# Substitutions in a nanobody against a Dyadobacter DUF7674 domain-containing protein

Target sequence: MITQFQIIGLLKHELPKMNGKAYFSEIPRAFSSIHASIYCLSDFTRKNLESKHFKTARKCFALAEKIYLDGDIMVQLLIERVFIDSLILEKTIKGKNHLETLIPPVLQKIYLTHQEQISPSHT

Starting nanobody, numbered sequentially along the chain: QVQLQESGGGLVQPGGSLRLSCAASGSDLRLYIAGWYRQAPGKQREPVAISYTPEITQYAEPVKGRFTISRDNAQNKVYLQMNSLKPEDTAVYYCWLFRPARQTSSWGQGTQVTVSS

Computed backbone of the complex, before any changes:
């Protein structure tokens, strides 16, 4: 089981080229570090998709799925609400078709559910 | 840039309740960590409640069990339900959003909450 405290070390080990702040200076450090780390994973994933670095993007998705499947409920919420939702909301455009083919099945279910919630569906 | 407008402040007796509302415009609330801060006269602004996600929240110790932060993503609003109010809760309350992509905060102008007999 992956705890929220193990995520930062795992990401640094598996993705040494991922850059970004592992905390938000205006927020209590303990929780912002984990949130910031998961956000950085999402941002790195998006950037590699946009740059057509699909091998790296697939590794990012595999790590996100491993973190989700092996994580506790707090870790699972972070993948759902931070990793997935920022993929939907921070998306700059072109890669929608590629994104859907690269998202692992467990995460794809979450992505499609949240995309429906975030889309204008209040007609 | 996201813009914030608070409402719901006022004068209330000890033991009473208020619900603060924060309307966000110009951006999607889901992109943000949301919170409420407060500043009493002569004190520094301090965090009261933080919503990292709709499900993951954190509260300052003096308000635990009395205050609840929540979101309405469809209406792009953040709320603070304040129950069992005490005179020491008297402050200007500020809505706060933090955008991880930019590592920047946005603040409302504040709404006064006064708890007194």
């Amino acid at each position: 089981m992956i705890t929220q405290f193990q995520i930062i070390g795992l990401l640094k080990h598996e993705l040494p080229k991922m850059n970004g702040k592992a905390y938000f200076s205006e927020i209590p450090r303990a929780f912002s570090s984990i949130h910031a780390s998961i956000y950085c994973l999402s941002d790195f994933t998006r950037k590699n998709l946009e740059s057509k670095h699909f091998k790296t993007a697939r590794k990012c998705f595999a790590l996100a799925e491993k973190i989700y499947l092996d994580g506790d409920i707090m870790v699972q919420l972070l993948i759902e609400r931070v990793f997935i939702d920022s993929l939907i909301l921070e998306k700059t455009i072109k890669g929608k078709n590629h994104l859907e083919t690269l998202i692992p099945p467990v995460l794809q279910k979450i992505y499609l559910t949240h995309q429906e919630q975030i889309s204008p569906s209040h007609t | 840039q996201v813009q914030l407008q608070e409402s719901g402040g006022g004068l209330v007796q000890p033991g009473g309740s208020l619900r603060l509302s924060c309307a966000a415009s110009g951006s999607d609330l889901r992109l943000y960590i949301a919170g409420w801060y407060r500043q009493a006269p002569g004190k520094q602004r301090e965090p009261v409640a933080i919503s990292y996600t709709p499900e993951i929240t954190q509260y300052a110790e003096p308000v635990k069990g009395r205050f609840t932060i929540s979101r309405d993503n469809a209406q792009n609003k953040v709320y603070l339900q304040m129950n069992s109010l005490k005179p020491e809760d008297t402050a200007v309350y500020y809505c706060w959003l933090f955008r991880p992509a930019r590592q920047t905060s946005s603040w409302g102008q504040g709404t006064q909450v006064t708890v007194s007999s």

All structures and effects on binding here are computed estimates, untested by experiment.

## Step 1: Leu31Phe, Thr53Tyr, Ile56Arg

The Leu31Phe, Thr53Tyr and Ile56Arg variant is assessed here, and its predicted binding is weaker than that of the parent sequence, the best design so far. In the parent, CDR1 Leu31 rests against target Leu89 and Glu90, while in CDR2, Thr53 meets target Arg81 and Ile56 meets target Met74, Leu77 and Leu78. The variant has no reliable placement, though a charge probably suits that hydrophobic patch poorly.

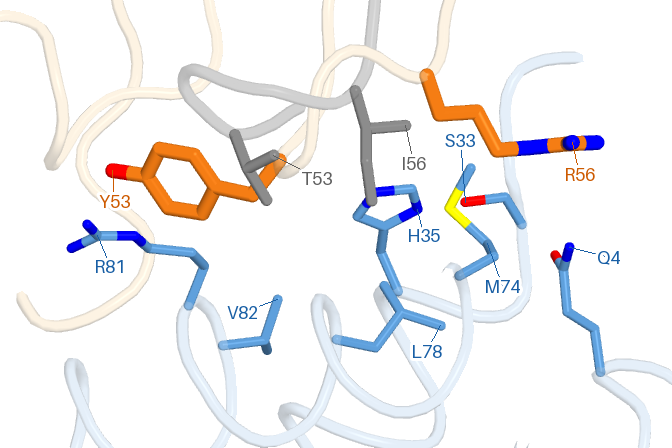
Ile56Arg and Thr53Tyr near target Met74, Leu78 and Arg81, with old side chains gray, new ones orange and target residues blue. Here and below, any dashes link polar atoms that lie close in one sampled model; some don't hold up in repeat predictions, and the text doesn't count them.

## Step 2: Gln58Ala

It would seem that Gln58Ala raises predicted affinity. The CDR2 glutamine only grazes target Pro28, whereas alanine packs against target Phe31. A methyl group plausibly fits beside that ring better than a long polar side chain. This variant becomes the parent sequence.

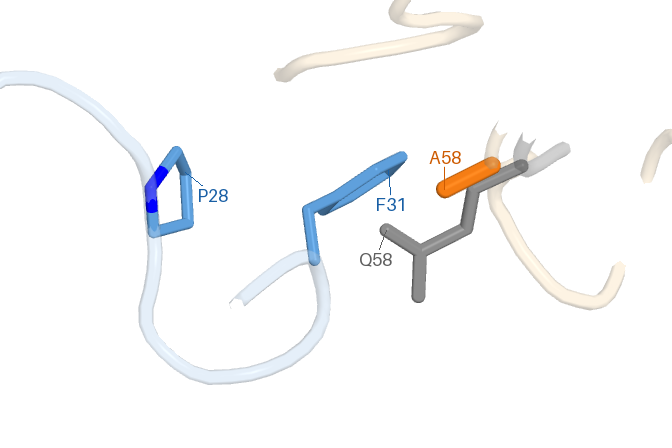
Gln58Ala with target Pro28 and Phe31.

## Step 3: Gln103Pro

Gln103Pro leaves the nanobody a weaker predicted binder. This CDR3 position trades a hydrogen bond to target Lys21 for packing on target Ala22. Binder Ala101 gains target Glu90, but binder Arg30, Ile56 and Phe98 lose target Ile118, Met74 and Phe24, respectively. In this background the losses appear to outweigh the gains.

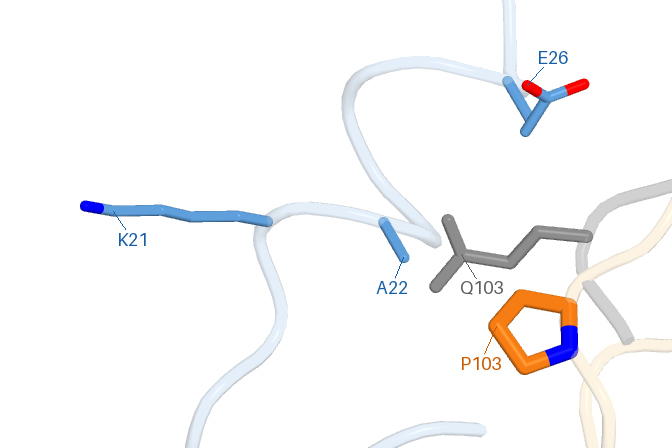
Gln103Pro with target Lys21, Ala22 and Glu26.

## Step 4: Tyr52Val, Tyr59Ser, Ala101Leu

With Tyr52Val, Tyr59Ser and Ala101Leu, modeled binding is far weaker than the parent's. CDR2 Tyr52 had packed against target Ile27, Ser33 and His35 and hydrogen-bonded to the target's Phe31 backbone. Binder Tyr59 and Ala101 made only glancing contacts. No dependable complex emerges, and the main suspect is Val52, which lacks tyrosine's reach and hydroxyl.

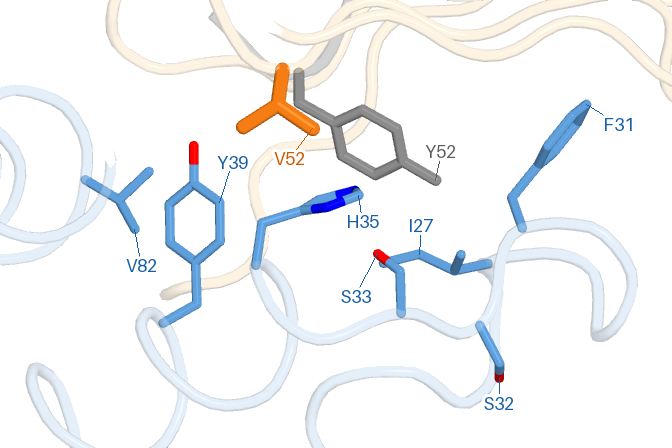
Tyr52Val with target Ile27, Phe31, Ser33 and His35.

## Step 5: Pro100Met

Pro100Met appears to lower predicted affinity. In CDR3, proline lies against target Phe24 and Tyr39, while methionine keeps only Tyr39. Proline's ring may both fit this aromatic surface and hold the loop in shape, which a flexible chain does less well.

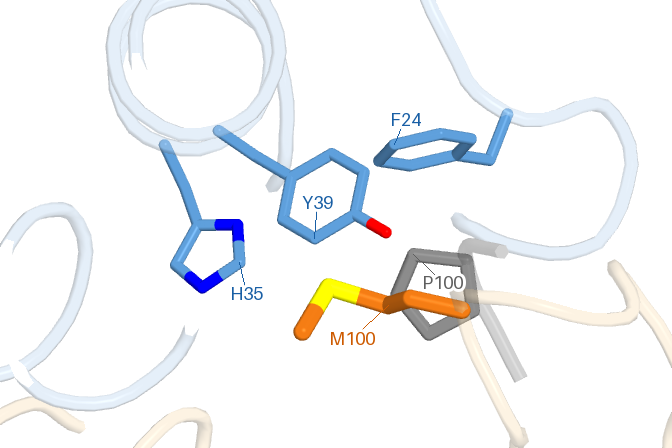
Pro100Met with target Phe24, His35 and Tyr39.

## Step 6: Ala58Phe, Arg99Asn, Ala101Arg

Ala58Phe, Arg99Asn and Ala101Arg make the nanobody a much weaker binder in the model. Binder position 58 shifts from target Phe31 to Pro28, and CDR3 position 99 loses its salt bridge to target Glu90. The new Arg101 pairs with Glu90 instead and packs on target Tyr39, but sits near target Arg46, where like charges may repel. The damage cannot be assigned to one substitution.

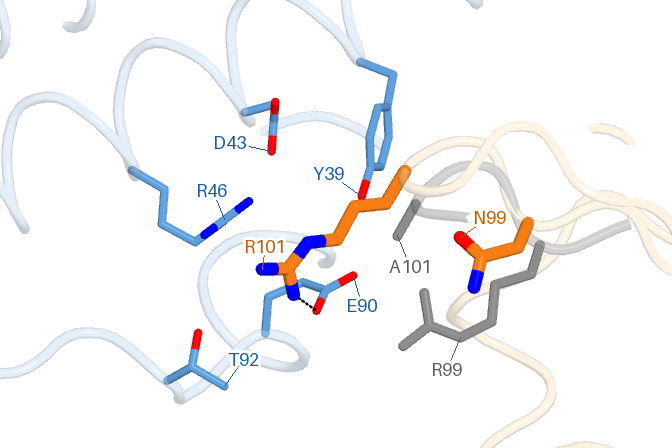
Ala101Arg and Arg99Asn with target Tyr39, Arg46 and Glu90.

## Step 7: Arg30Trp, Tyr52Arg, Tyr59Met

For the Arg30Trp, Tyr52Arg and Tyr59Met variant, computed binding falls far below the parent's. CDR1 Arg30 had rested on target Leu89 and Ile118, and binder Tyr59 had brushed target Phe31. Losing the Tyr52 ring beside target His35 may again matter, but the docking is too uncertain to show new contacts.

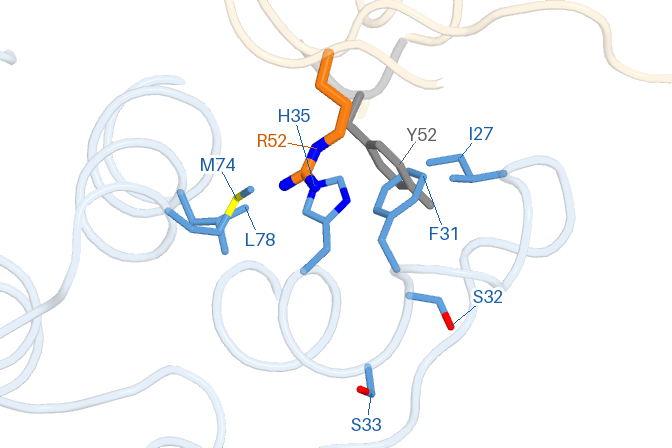
Tyr52Arg with target Ile27, Phe31, Ser33 and His35.

## Step 8: Asp28Leu, Tyr52Ser, Pro100Ala

It would seem that Asp28Leu, Tyr52Ser and Pro100Ala leave predicted affinity much lower. CDR1 Asp28 had only skimmed target Leu89, so shrinking the two well-packed residues is the likelier cause. Serine keeps a hydroxyl but cannot reach as far as tyrosine. The model offers no trustworthy arrangement to check this against.

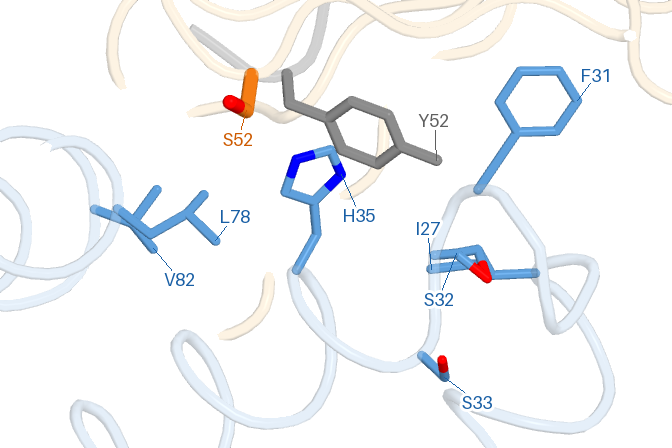
Tyr52Ser with target Ile27, Phe31, Ser33 and His35.

## Step 9: Arg99Thr

Arg99Thr leaves the nanobody a poorer predicted binder. The salt bridge to target Glu90 disappears, and threonine, like asparagine earlier, finds no lasting contact. Reaching that carboxylate apparently takes a long, positively charged side chain.

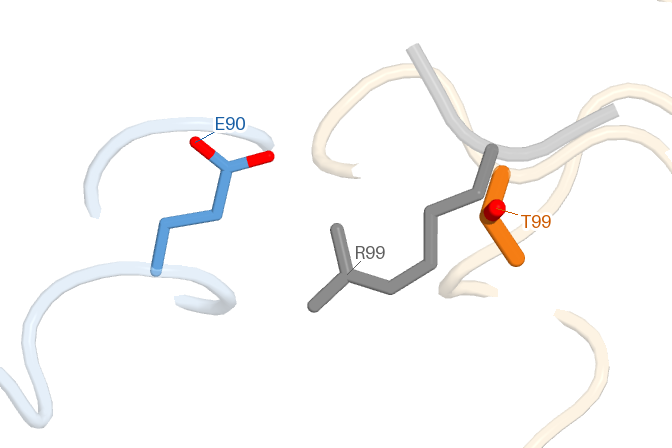
Arg99Thr with target Glu90.

## Step 10: Thr53Ile, Pro54Glu, Ile56Leu

Here the variant carries Thr53Ile, Pro54Glu and Ile56Leu, and its predicted binding is stronger than the parent's. In CDR2, Ile53 adds target Leu77 and Leu78 to threonine's contact with Arg81. Leu56 keeps target Met74 and Leu78 but gives up Leu77. Glu54 lightly touches target Arg81, unlike the proline, while binder Glu55 stops packing against it. Better coverage of this hydrophobic helical surface may explain the shared gain. All three enter the parent sequence.

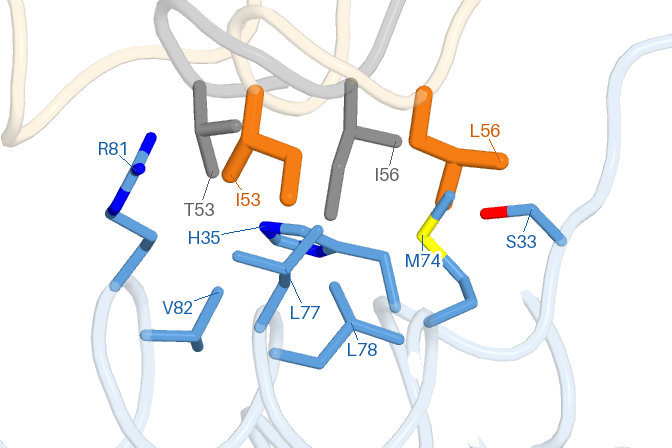
Ile56Leu and Thr53Ile with target Met74, Leu77, Leu78 and Arg81.

## Step 11: Tyr52Lys

Tyr52Lys appears to lower predicted affinity sharply. Lysine keeps the hydrogen bond to the target's Phe31 backbone and the packing on Ser33 and His35, and adds a hydrogen bond to Ser33, but loses Ile27. Binder Leu56 loses target Leu78, while binder Ser105 bonds to target Glu26. This lone substitution suggests that hydrogen bonds cannot replace tyrosine's broad, uncharged ring.

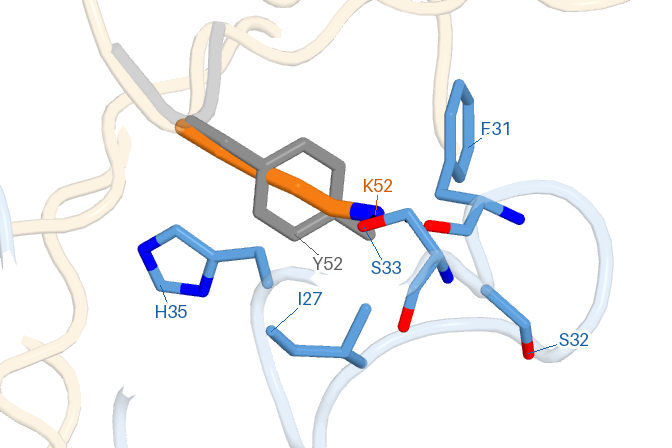
Tyr52Lys with target Ile27, Phe31, Ser33 and His35.

## Step 12: Phe98Tyr, Ala101Ser, Gln103Pro

Phe98Tyr, Ala101Ser and Gln103Pro leave the nanobody a stronger predicted binder. In CDR3, Phe98 had packed on target Phe24 and Glu26; Tyr98 lies against target Tyr23, Glu26 and Ile27 and hydrogen-bonds to the Ala22 backbone. Ser101 keeps its backbone hydrogen bond to target Tyr39 and adds a bond to Glu90. Pro103 settles on target Ala22, where glutamine had grazed Glu26.

Nearby, binder Ile33 and Pro100 exchange target Phe24 for Tyr23, and binder Tyr52 loses target Ile27. The new hydroxyls plausibly help, and Gln103Pro, unfavorable alone in step 3, may depend on its neighbors. All three join the parent sequence.

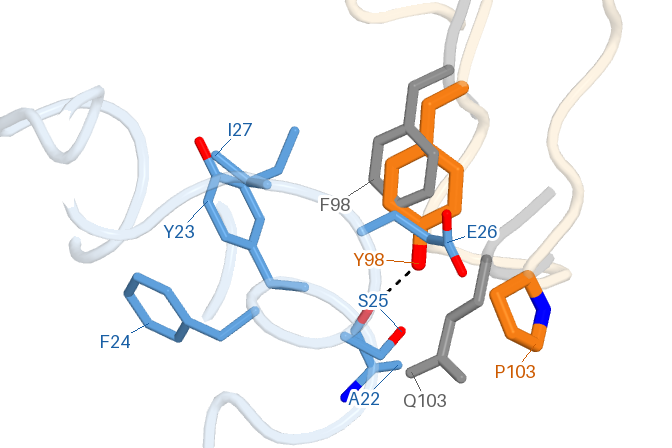
Phe98Tyr and Gln103Pro with target Ala22, Tyr23, Phe24, Glu26 and Ile27.

## Step 13: Leu31Asn, Ile33Val, Pro100Val

With Leu31Asn, Ile33Val and Pro100Val, modeled binding is far weaker than the parent's. CDR1 Leu31 had covered target Leu89 and Glu90, Ile33 had met target Tyr23, Ile27 and His35, and Pro100 had met target Tyr23 and Tyr39. Making the first polar, the second shorter and the third less rigid could each loosen the fit, but no convincing complex is available to tell.

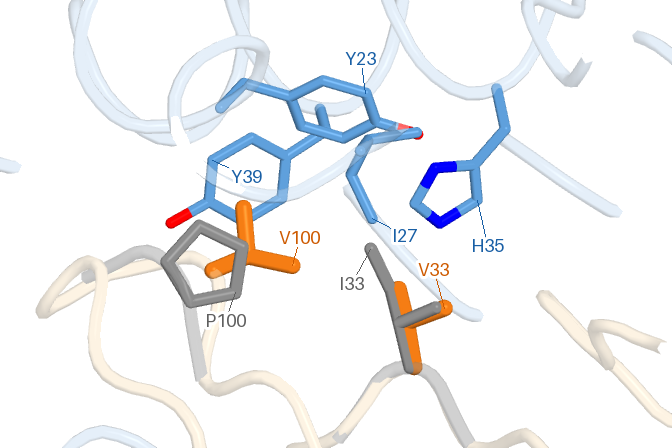
Pro100Val and Ile33Val, laid onto the parent's pose, with target Tyr23, Ile27, His35 and Tyr39.

## Step 14: Ala58Lys

It would seem that Ala58Lys greatly reduces predicted affinity. Lysine still packs on target Phe31 and adds a hydrogen bond to the Ser32 backbone. Although binder Ile53 gains target Leu77, binder Ile33, Leu56 and Trp96 lose target Tyr23, His35 and Glu26, respectively. A long side chain here may nudge the whole nanobody aside, consistent with alanine outperforming glutamine.

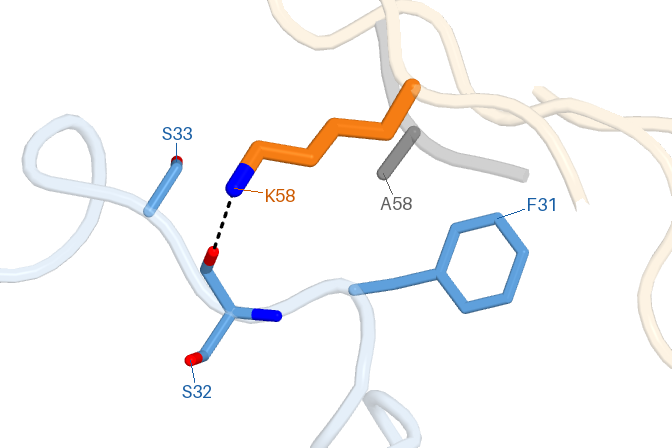
Ala58Lys with target Phe31, Ser32 and Ser33.

## Step 15: Tyr52His, Tyr59Gly, Tyr98Val

Tyr52His, Tyr59Gly and Tyr98Val leave the nanobody a far weaker predicted binder. Binder Tyr59 had little contact, but Tyr52 and Tyr98 each supplied packing and a hydrogen bond to the target backbone. The smaller histidine and valine probably cannot reproduce these, although the variant's position on the target is unresolved.

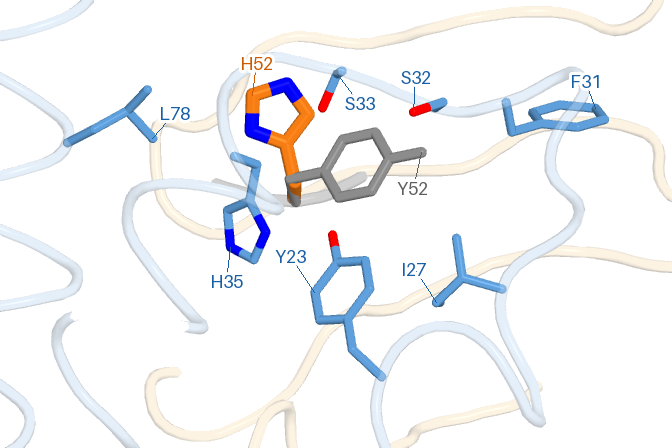
Tyr52His, laid onto the parent's pose, with target Phe31, Ser33 and His35.

## Step 16: Ile33Leu, Ser101Met, Pro103Trp

For the Ile33Leu, Ser101Met and Pro103Trp variant, computed binding is much weaker than the parent's. Binder position 33 loses target Tyr23, which Trp103 now touches alongside Ala22. Met101 packs on target Tyr39 and Asp43 but forfeits both of serine's hydrogen bonds. Binder Pro47, Ile50 and Tyr52 all lose contacts with target Phe31, though Leu56 gains one. Added bulk in CDR3 may be shifting the interface.

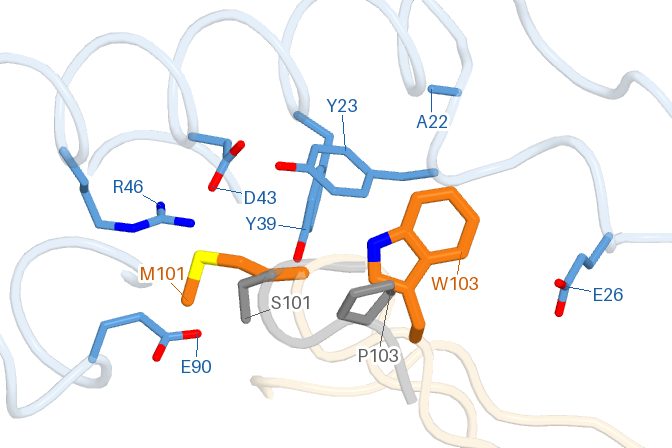
Ser101Met and Pro103Trp with target Ala22, Tyr23, Tyr39, Asp43 and Glu90.

## The final design and what the target wants

The best design comes from step 12 and carries Thr53Ile, Pro54Glu, Ile56Leu, Gln58Ala, Phe98Tyr, Ala101Ser and Gln103Pro. Its interface is confidently modeled, and its predicted binding far exceeds that of the starting nanobody.

Final sequence: QVQLQESGGGLVQPGGSLRLSCAASGSDLRLYIAGWYRQAPGKQREPVAISYIEELTAYAEPVKGRFTISRDNAQNKVYLQMNSLKPEDTAVYYCWLYRPSRPTSSWGQGTQVTVSS

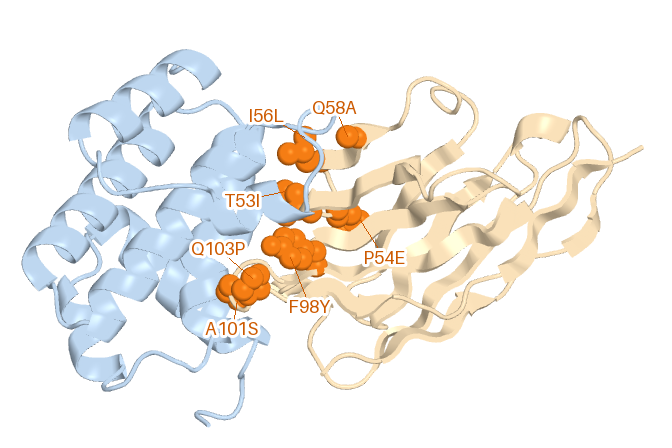
The final complex, with the target pale blue, the binder pale orange and side chains that differ from the start as orange spheres.

In CDR2, the predictions favor Tyr52 against target Ser33, His35 and the Phe31 backbone, and a small Ala58 that joins binder Pro47 and Ile50 around target Phe31. Aliphatic residues at binder positions 53 and 56 suit the target's Met74 and Leu78 patch, with binder Glu55 pairing with target Arg81.

In CDR3, they favor Arg99 for target Glu90 and Pro100 against target Tyr23 and Tyr39. Binder Tyr98, Ser101 and Pro103 are supported as a set, supplying hydrogen bonds and close packing beside Trp96. In CDR1, hydrophobic Leu31 and Ile33 cover target Leu89 and Ile27, though neither was changed alone.

The predictions argue against replacing binder Tyr52 or Pro100, lengthening position 58, or removing the charge at 99. More tentatively, they disfavor arginine at 56 and bulky residues at 101, even when these make new contacts.